Substitutions in a nanobody against a cupin barrel protein

The target is a Cupin 2 conserved barrel domain protein from Fusobacteriales, possibly a single domain of the full protein. The site spans several strands and neighbouring loops.

Target sequence: MVIKSEKAEKMVSEKPRGGKGIIINNRYLDSHELDNNLQGFYVNELEPSGEIGYHMHEGEEEIYYVLEGNGIILDNGKEVPIEKGDVIYTKSGESHGMINTGKEPLKFIGFIVKK

Starting nanobody: AVQLQASGGGFVQPGGSLRLSCAASGFLFFPFAMGWFRQAPGKEREFVSAIDSDGGSTYYADSVKGRFTISRDNSKNTVYLQMNSLRAEDTATYYCARLLTSNEEYIGSPEIFHVWGQGTQVTVSS

Structure prediction before any mutation:
């Protein structure tokens, strides 16, 4: 099955996870379409100076893959610079946040896997 | 080296005013929220105020609302605390800190204060 990008559900929200600015989440798959523990597949865009607020994952794991731009991940309280090609893995019980430190949208793939 | 240097403390009479400043070096300033905290001798460190990365949102402890004003100048990597109508109970060492997040759920939580500055003493006495 091929899901064309124009079929993805575009969701726009402000202050993601209590952060700052605008995020665009392009949802290709959600949990009701899947017969497994994959809860979703997203291609996301965080605006310049935007922030996904620091938060904990409970009962799930999340993986990011950076497609474009530059930022900082707040990985369990540790500040780590990120760029194109980087992978961020957050386990159940762990916390993360993200800040777009660049002047362009920070684009990344997001996967969520339920435990 | 990461440094936060608080200054502007001193001795003042009740009803007086002081302006604290906190200069940052050795880290990214702009993308982070900043905060002020205080600690009196024998007491726990207490949240005073916080400001988001661009100054659009400000937060105050109930004990200082209407008397204290937080601000920042990102071109100077500096955060300020204007303290008016000072009272004896405001006597403390004042610290600035960089917050990990703008998320209100975590503001005032010690787990998100990653970088702490040197304190400046404020003494309010008649």
């Amino acid at each position: 099955m091929v899901i064309k990008s124009e079929k993805a559900e575009k969701m726009v929200s402000e202050k993601p996870r209590g952060g700052k600015g605008i995020i665009i989440n392009n949802r290709y798959l959600d949990s009701h379409e899947l017969d497994n523990n994959l809860q979703g597949f997203y291609v996301n865009e965080l605006e310049p100076s935007g922030e996904i607020g620091y938060h904990m994952h409970e009962g799930e794991e999340e993986i990011y893959y950076v497609l474009e731009g530059n930022g900082i991940i707040l990985d369990n309280g540790k500040e780590v610079p990120i760029e194109k090609g980087d992978v961020i893995y957050t386990k159940s019980g762990e916390s993360h946040g993200m800040i777009n430190t660049g002047k362009e949208p920070l684009k990344f793939i997001g996967f969520i896997v339920k435990k | 080296a990461v440094q936060l240097q608080a200054s502007g403390g001193g001795f003042v009479q009740p009803g007086g005013s002081l302006r604290l400043s906190c200069a940052a070096s050795g880290f990214l300033f702009f993308p982070f929220a900043m905060g002020w905290f205080r600690q009196a001798p024998g007491k726990e460190r207490e949240f005073v105020s916080a400001i988001d990365s661009d100054g659009g949102s400000t937060y105050y402890a109930d004990s200082v609302k209407g008397r204290f004003t937080i601000s920042r100048d990102n071109s100077k990597n500096t955060v300020y605390l204007q303290m008016n109508s000072l009272r004896a109970e405001d006597t403390a060492t004042y610290y600035c800190a960089r917050l990990l997040t703008s998320n209100e759920e975590y503001i005032g939580s010690p787990e998100i204060f990653h970088v702490w500055g040197q304190g400046t003493q404020v003494t309010v006495s008649s």

On the target, E51, H55, I72, L74, E79 and I99 lie in strands, while R17 through K20, Y54, G77 and T101 lie in loops. Numbering runs sequentially along each chain and follows no antibody scheme. All structures and outcomes here are computed predictions about the interface, not measurements. Each candidate is built from and compared with the incumbent, the best design so far.

Binder S102, in CDR3, hydrogen-bonds to target E51 through both backbone and side chain. What does S102G do?

Prediction: The candidate comes out behind, with no reliable placement on the target. Glycine removes the hydroxyl and probably loosens the loop.

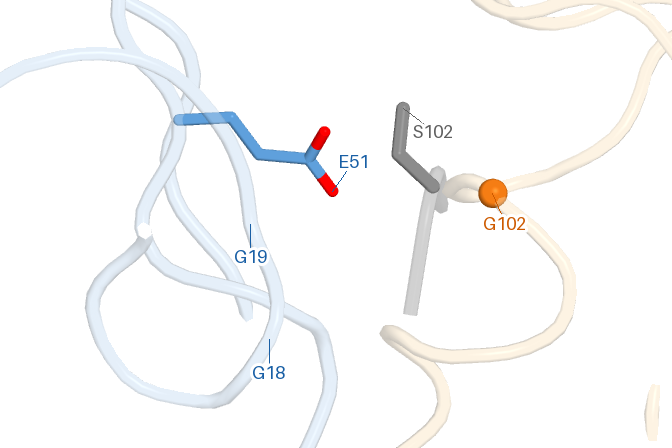
S102G overlaid on the incumbent's pose, with the old side chain gray, the new residue orange and target G18, G19 and E51 blue. Dashes in these pictures mark polar contacts in a single prediction; the text goes by what most predictions agree on, which may be fewer bonds.

In CDR3, binder T101 hydrogen-bonds to target E51 and Y54, and binder N103 to the target backbone at R17, G18 and Y54. A33 in CDR1 has no consistent contact. How does A33S/T101M/N103W fare?

Prediction: Predicted binding is reduced, and the pose is uncertain. Bulky replacements for small polar residues plausibly disrupt the hydrogen bonds, though no substitution is tested alone.

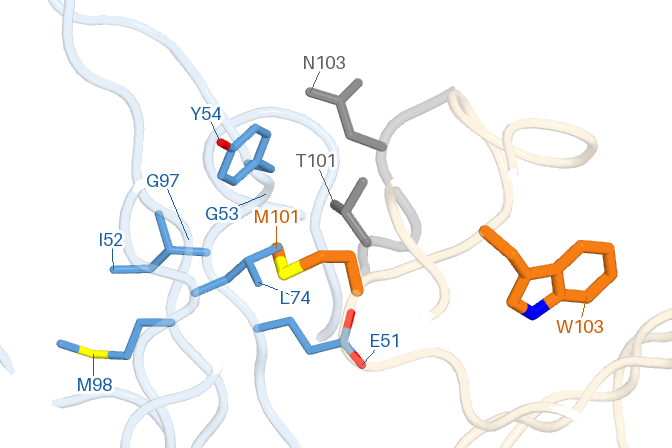
T101M and N103W, with target residues including E51, G53 and Y54.

Binder P31, in CDR1, rests against target I99 and T101. What follows from P31I?

Prediction: This is predicted to be advantageous and becomes the incumbent. I31 lies against target T101. Replacing proline may relax the loop, but the contacts alone do not explain the gain.

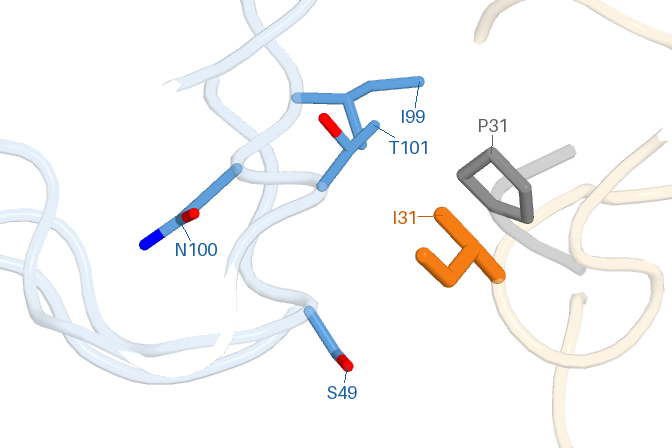
P31I with target S49, I99, N100 and T101.

Binder Y106, in CDR3, lies against target Y54 and H55. How does Y106M compare?

Prediction: It is a large predicted loss, leaving no dependable pose. Methionine is hydrophobic but lacks the flat ring that probably suits these aromatic neighbours.

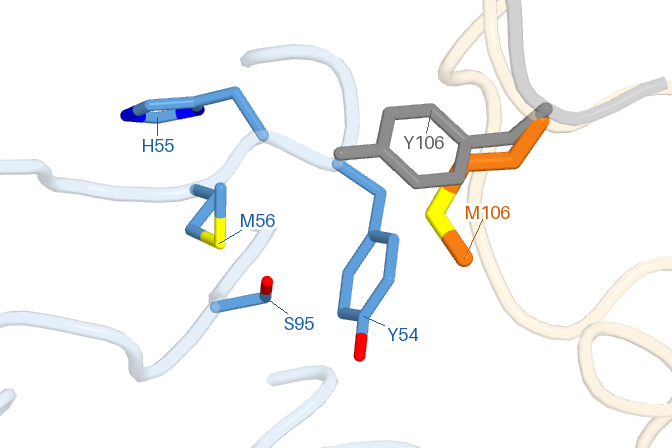
Y106M overlaid on the incumbent's pose, with target Y54, H55 and M56.

Binder H114, in CDR3, touches target G77 and hydrogen-bonds to its backbone. What is the effect of H114Q?

Prediction: The candidate falls far behind and cannot be placed with confidence. Glutamine can also form hydrogen bonds, so the shape of the histidine ring may matter.

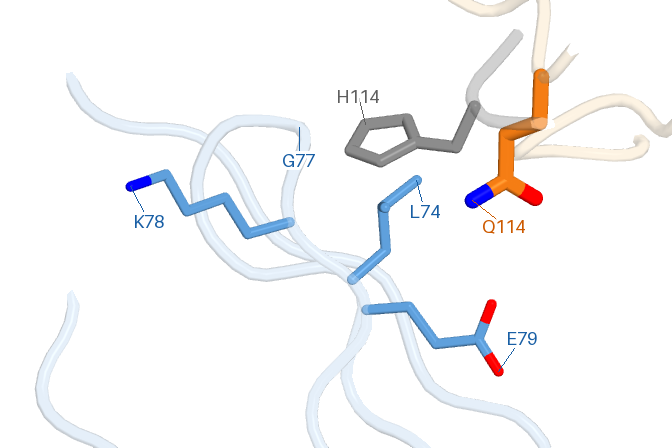
H114Q overlaid on the incumbent's pose, with target L74, G77 and E79.

With I31 in place, binder S102 touches target G19 and still hydrogen-bonds to target E51. What does S102G do in this background?

Prediction: Predicted binding is sharply reduced, again without a reliable pose. Losses in both backgrounds suggest that serine helps secure this stretch of CDR3.

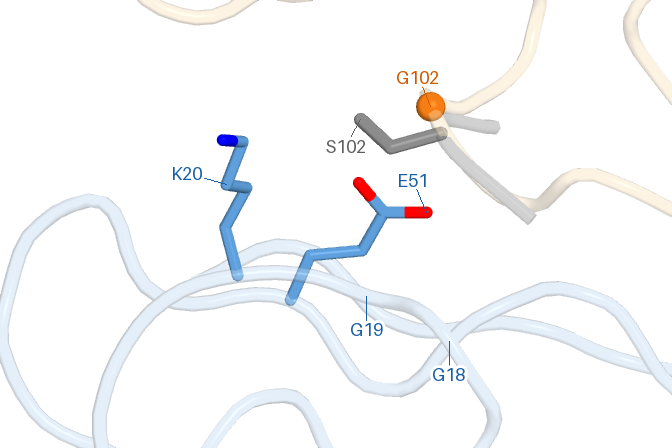
S102G overlaid on the incumbent's pose, with target G19, K20 and E51.

Binder D54 in CDR2 and R98 in CDR3 form salt bridges with target K20 and E79 respectively, while binder Y106 meets target Y54 and H55. What happens with D54N/R98K/Y106L?

Prediction: The set is predicted to be very damaging, and no clear pose emerges. Asparagine drops a charge, lysine shortens the reach of another, and leucine removes a ring. Any of these could contribute.

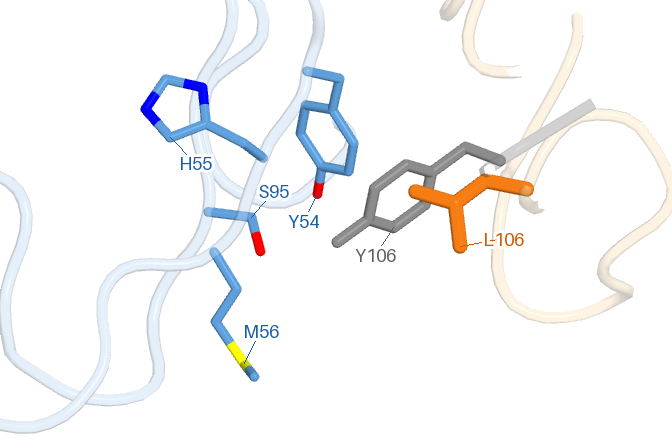
Y106L overlaid on the incumbent's pose, with target Y54, H55 and M56.

What if Y106L alone changes the binder's contact with target Y54 and H55?

Prediction: This also comes out far behind, with uncertain placement. It suffices for a large loss without the salt-bridge substitutions, whose own effects remain unknown. As with methionine, hydrophobicity alone seems inadequate.

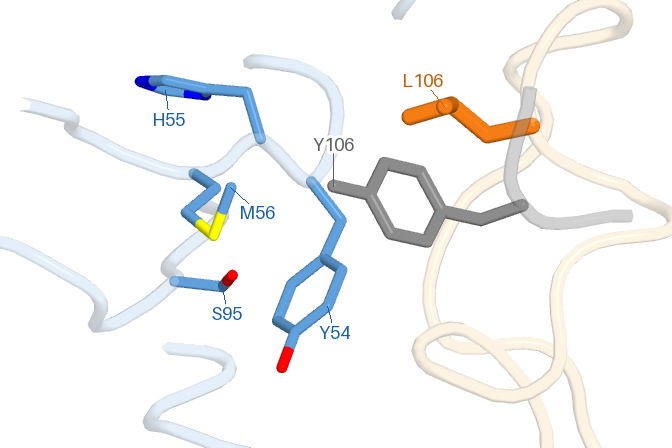
Y106L with target Y54, H55, M56 and S95.

Binder L100, in CDR3, sits against target L74 and E79. How does L100F fare?

Prediction: Predicted binding is improved, and F100 joins I31 in the incumbent. The ring keeps leucine's partners and adds target Y54, G77 and K78, probably filling the space more fully. Binder S57 gains a hydrogen bond to target K15 and binder F113 reaches target G77, while binder E111 leaves target Y54.

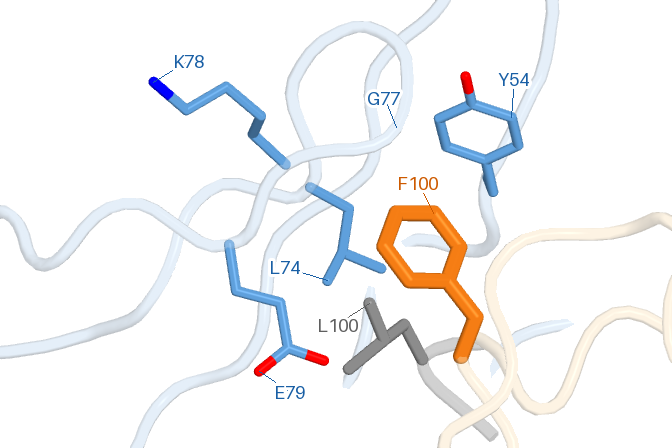
L100F with target Y54, L74, G77, K78 and E79.

Binder F30, in CDR1, only grazes target S49. What does F30L do?

Prediction: It comes out behind. L30 has no lasting contact, and binder S57 and F100 lose touch with target K15 and K78 respectively. The ring at position 30 may help position the loops indirectly.

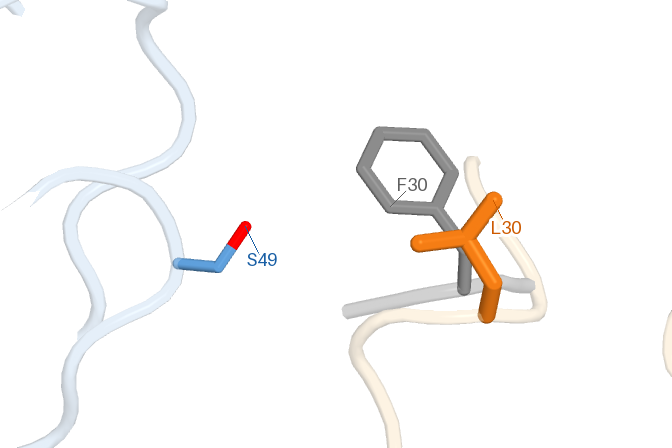
F30L with target S49.

Binder F113, in CDR3, rests on target G77. What is expected of F113Y?

Prediction: A large predicted loss follows, with no trustworthy pose. The added hydroxyl may be hard to accommodate in this particular version of the loop, though the contacts do not establish why.

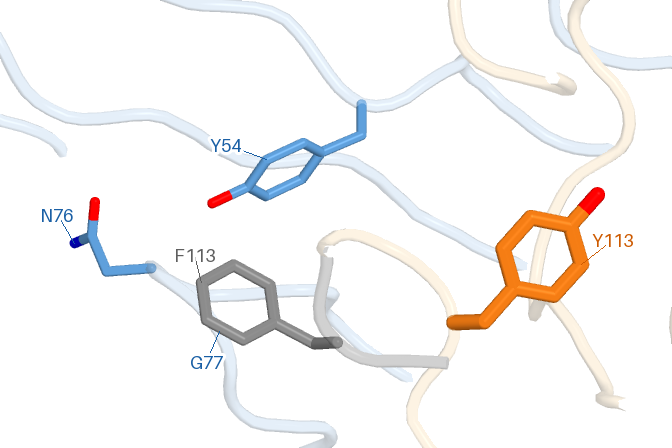
F113Y overlaid on the incumbent's pose, with target Y54, N76 and G77.

In CDR3, binder F100 spans target Y54, L74 and G77 through E79, binder F113 meets target G77, and binder P110 has no regular partner. How does F100L/P110A/F113Y compare?

Prediction: The candidate lands far behind, and its placement is unresolved. Smaller packing surfaces or a less rigid loop might be responsible, but the effects cannot be separated.

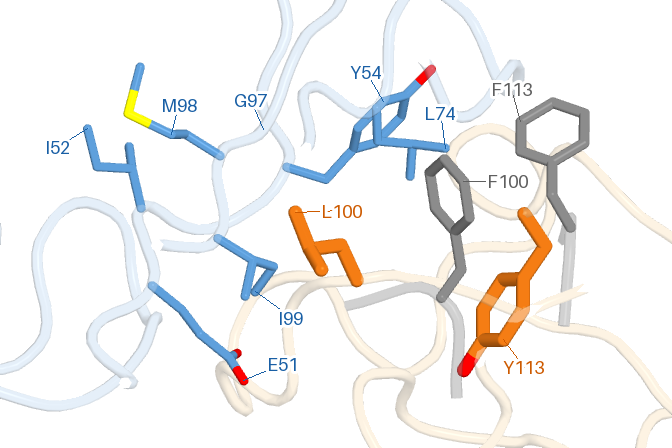
F100L and F113Y, with target residues including E51, Y54, L74 and I99.

Binder L28, in CDR1, brushes target T101. What follows from L28P?

Prediction: It is predicted to be damaging. P28 makes no persistent contact, binder S57 loses target K15, and binder F100 loses target Y54 and K78. Proline may shift how this incumbent sits on the site.

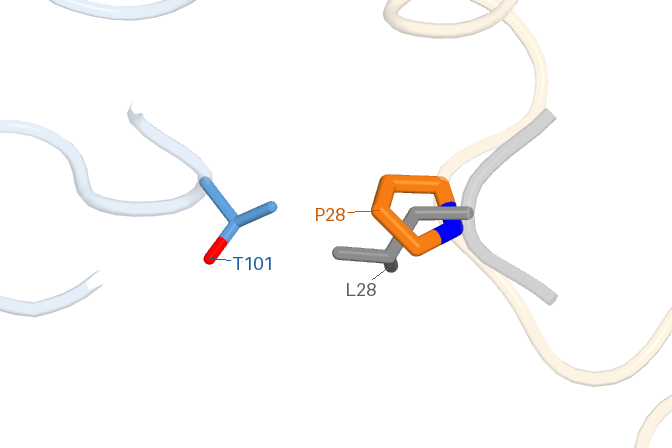
L28P with target T101.

Binder Y59 in CDR2 lightly touches target K15, binder R98 pairs with target E79, and binder F100 covers the patch around target L74. What does Y59F/R98Q/F100M do?

Prediction: Predicted binding is greatly reduced, with no convincing pose. Neutral glutamine cannot keep the salt bridge, a plausible cause, although the other substitutions may share responsibility.

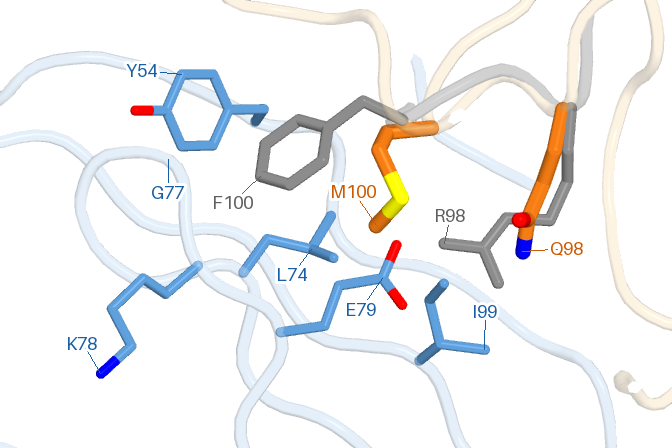
F100M and R98Q overlaid on the incumbent's pose, with target Y54, L74 and E79.

Binder L28 skims target T101, binder F100 covers the target's L74 patch, and binder F113 touches target G77. What happens with L28P/F100L/F113Y?

Prediction: The combination comes out ahead and becomes the incumbent. L100 contacts target L74 and E79, while neither P28 nor Y113 steadily engages the target. Binder F32 gains target I72, binder I112 gains target G77, and binder H114 hydrogen-bonds to that glycine's backbone. The bond from binder S57 to target K15 disappears.

L28P and F113Y each lose when made alone alongside F100, so their effects appear to depend on context. The loops may settle differently with this combination, and no single substitution can take the credit.

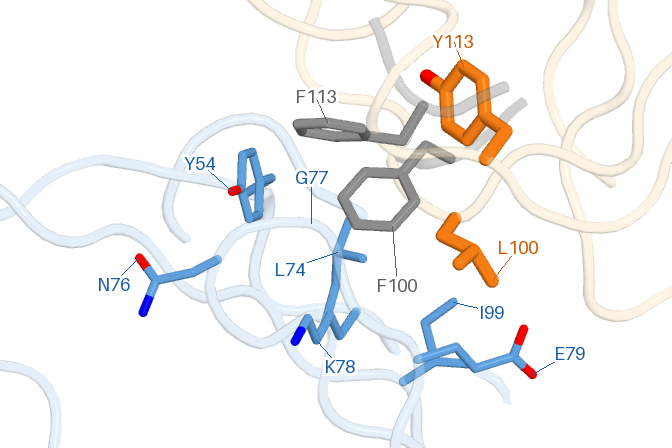
F100L and F113Y, with target residues including Y54, L74, G77 and E79.

Binder Y106 still lies against target Y54 and H55. How does Y106D fare?

Prediction: The predicted loss is large, and the pose is ill defined. A short, charged side chain probably cannot replace the ring's packing surface.

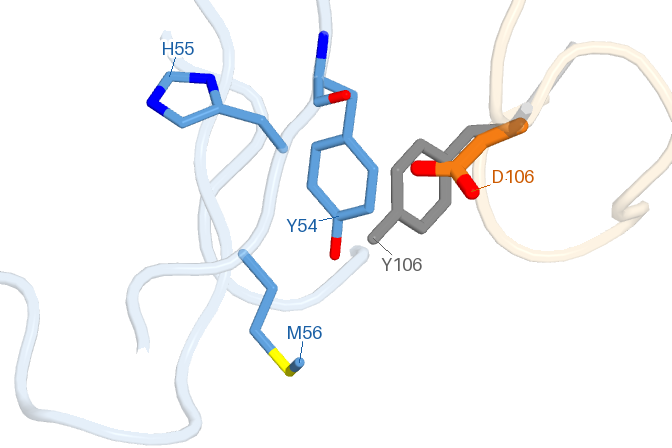
Y106D overlaid on the incumbent's pose, with target Y54, H55 and M56.

Binder I112, in CDR3, contacts target Y54, L74 and G77. Binder R98 pairs with target E79, and binder Y106 meets target Y54 and H55. What is the effect of R98A/Y106V/I112V?

Prediction: It comes out far behind, with no secure placement. Every side chain shrinks, presumably sacrificing both the salt bridge and packing, in unknown proportions.

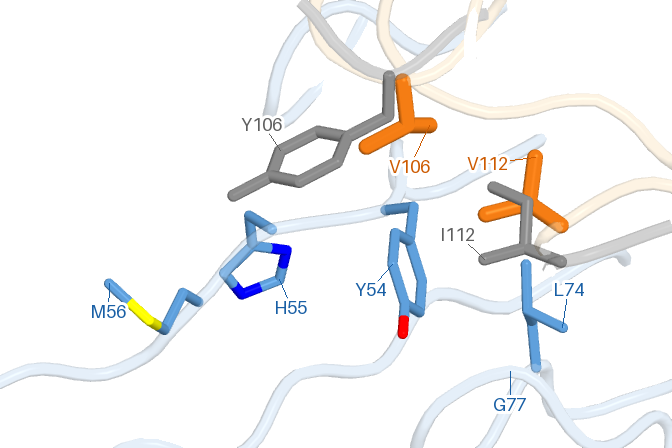
Y106V and I112V overlaid on the incumbent's pose, with target Y54, H55, L74 and G77.

The best design overall is the starting nanobody with L28P/P31I/F113Y, position 100 having returned to leucine. It comes out far ahead of the start in the prediction, with a confidently modelled interface.

Final nanobody: AVQLQASGGGFVQPGGSLRLSCAASGFPFFIFAMGWFRQAPGKEREFVSAIDSDGGSTYYADSVKGRFTISRDNSKNTVYLQMNSLRAEDTATYYCARLLTSNEEYIGSPEIYHVWGQGTQVTVSS

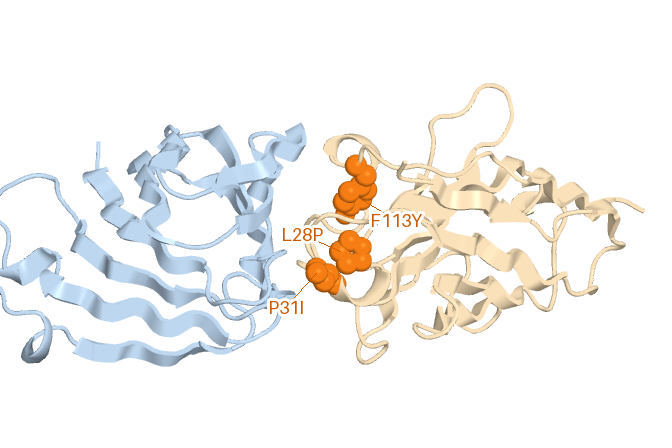
The final complex, with the target pale blue, the binder pale orange and the side chains that differ from the start as orange spheres.

Against this target, the predictions favor a CDR3 that combines hydrogen bonding with close packing. Small polar residues at binder T101, S102 and N103 engage target E51 and the backbone of target R17, G18 and Y54. Tyrosine is preferred at binder 106, against target Y54 and H55, and histidine at binder 114, against target G77. Hydrophobic binder residues 100 and 112 cover target L74, with either leucine or phenylalanine serving at 100, depending on the surrounding sequence.

Around this core, the favored design sets binder I31 against target S49 and T101, and binder F32 against target I72 and I99. It keeps acidic D54 and polar S53 facing target K20, and basic R98 facing target E79, although none of these polar pairings is tested alone.

The predictions argue against glycine at binder 102, non-aromatic replacements at 106, glutamine at 114 and leucine at 30. Less directly, they disfavor bulk at 101 and 103 and removal of the salt bridges. Binder P28 and Y113 are favored together alongside L100, and should not be assumed to help separately.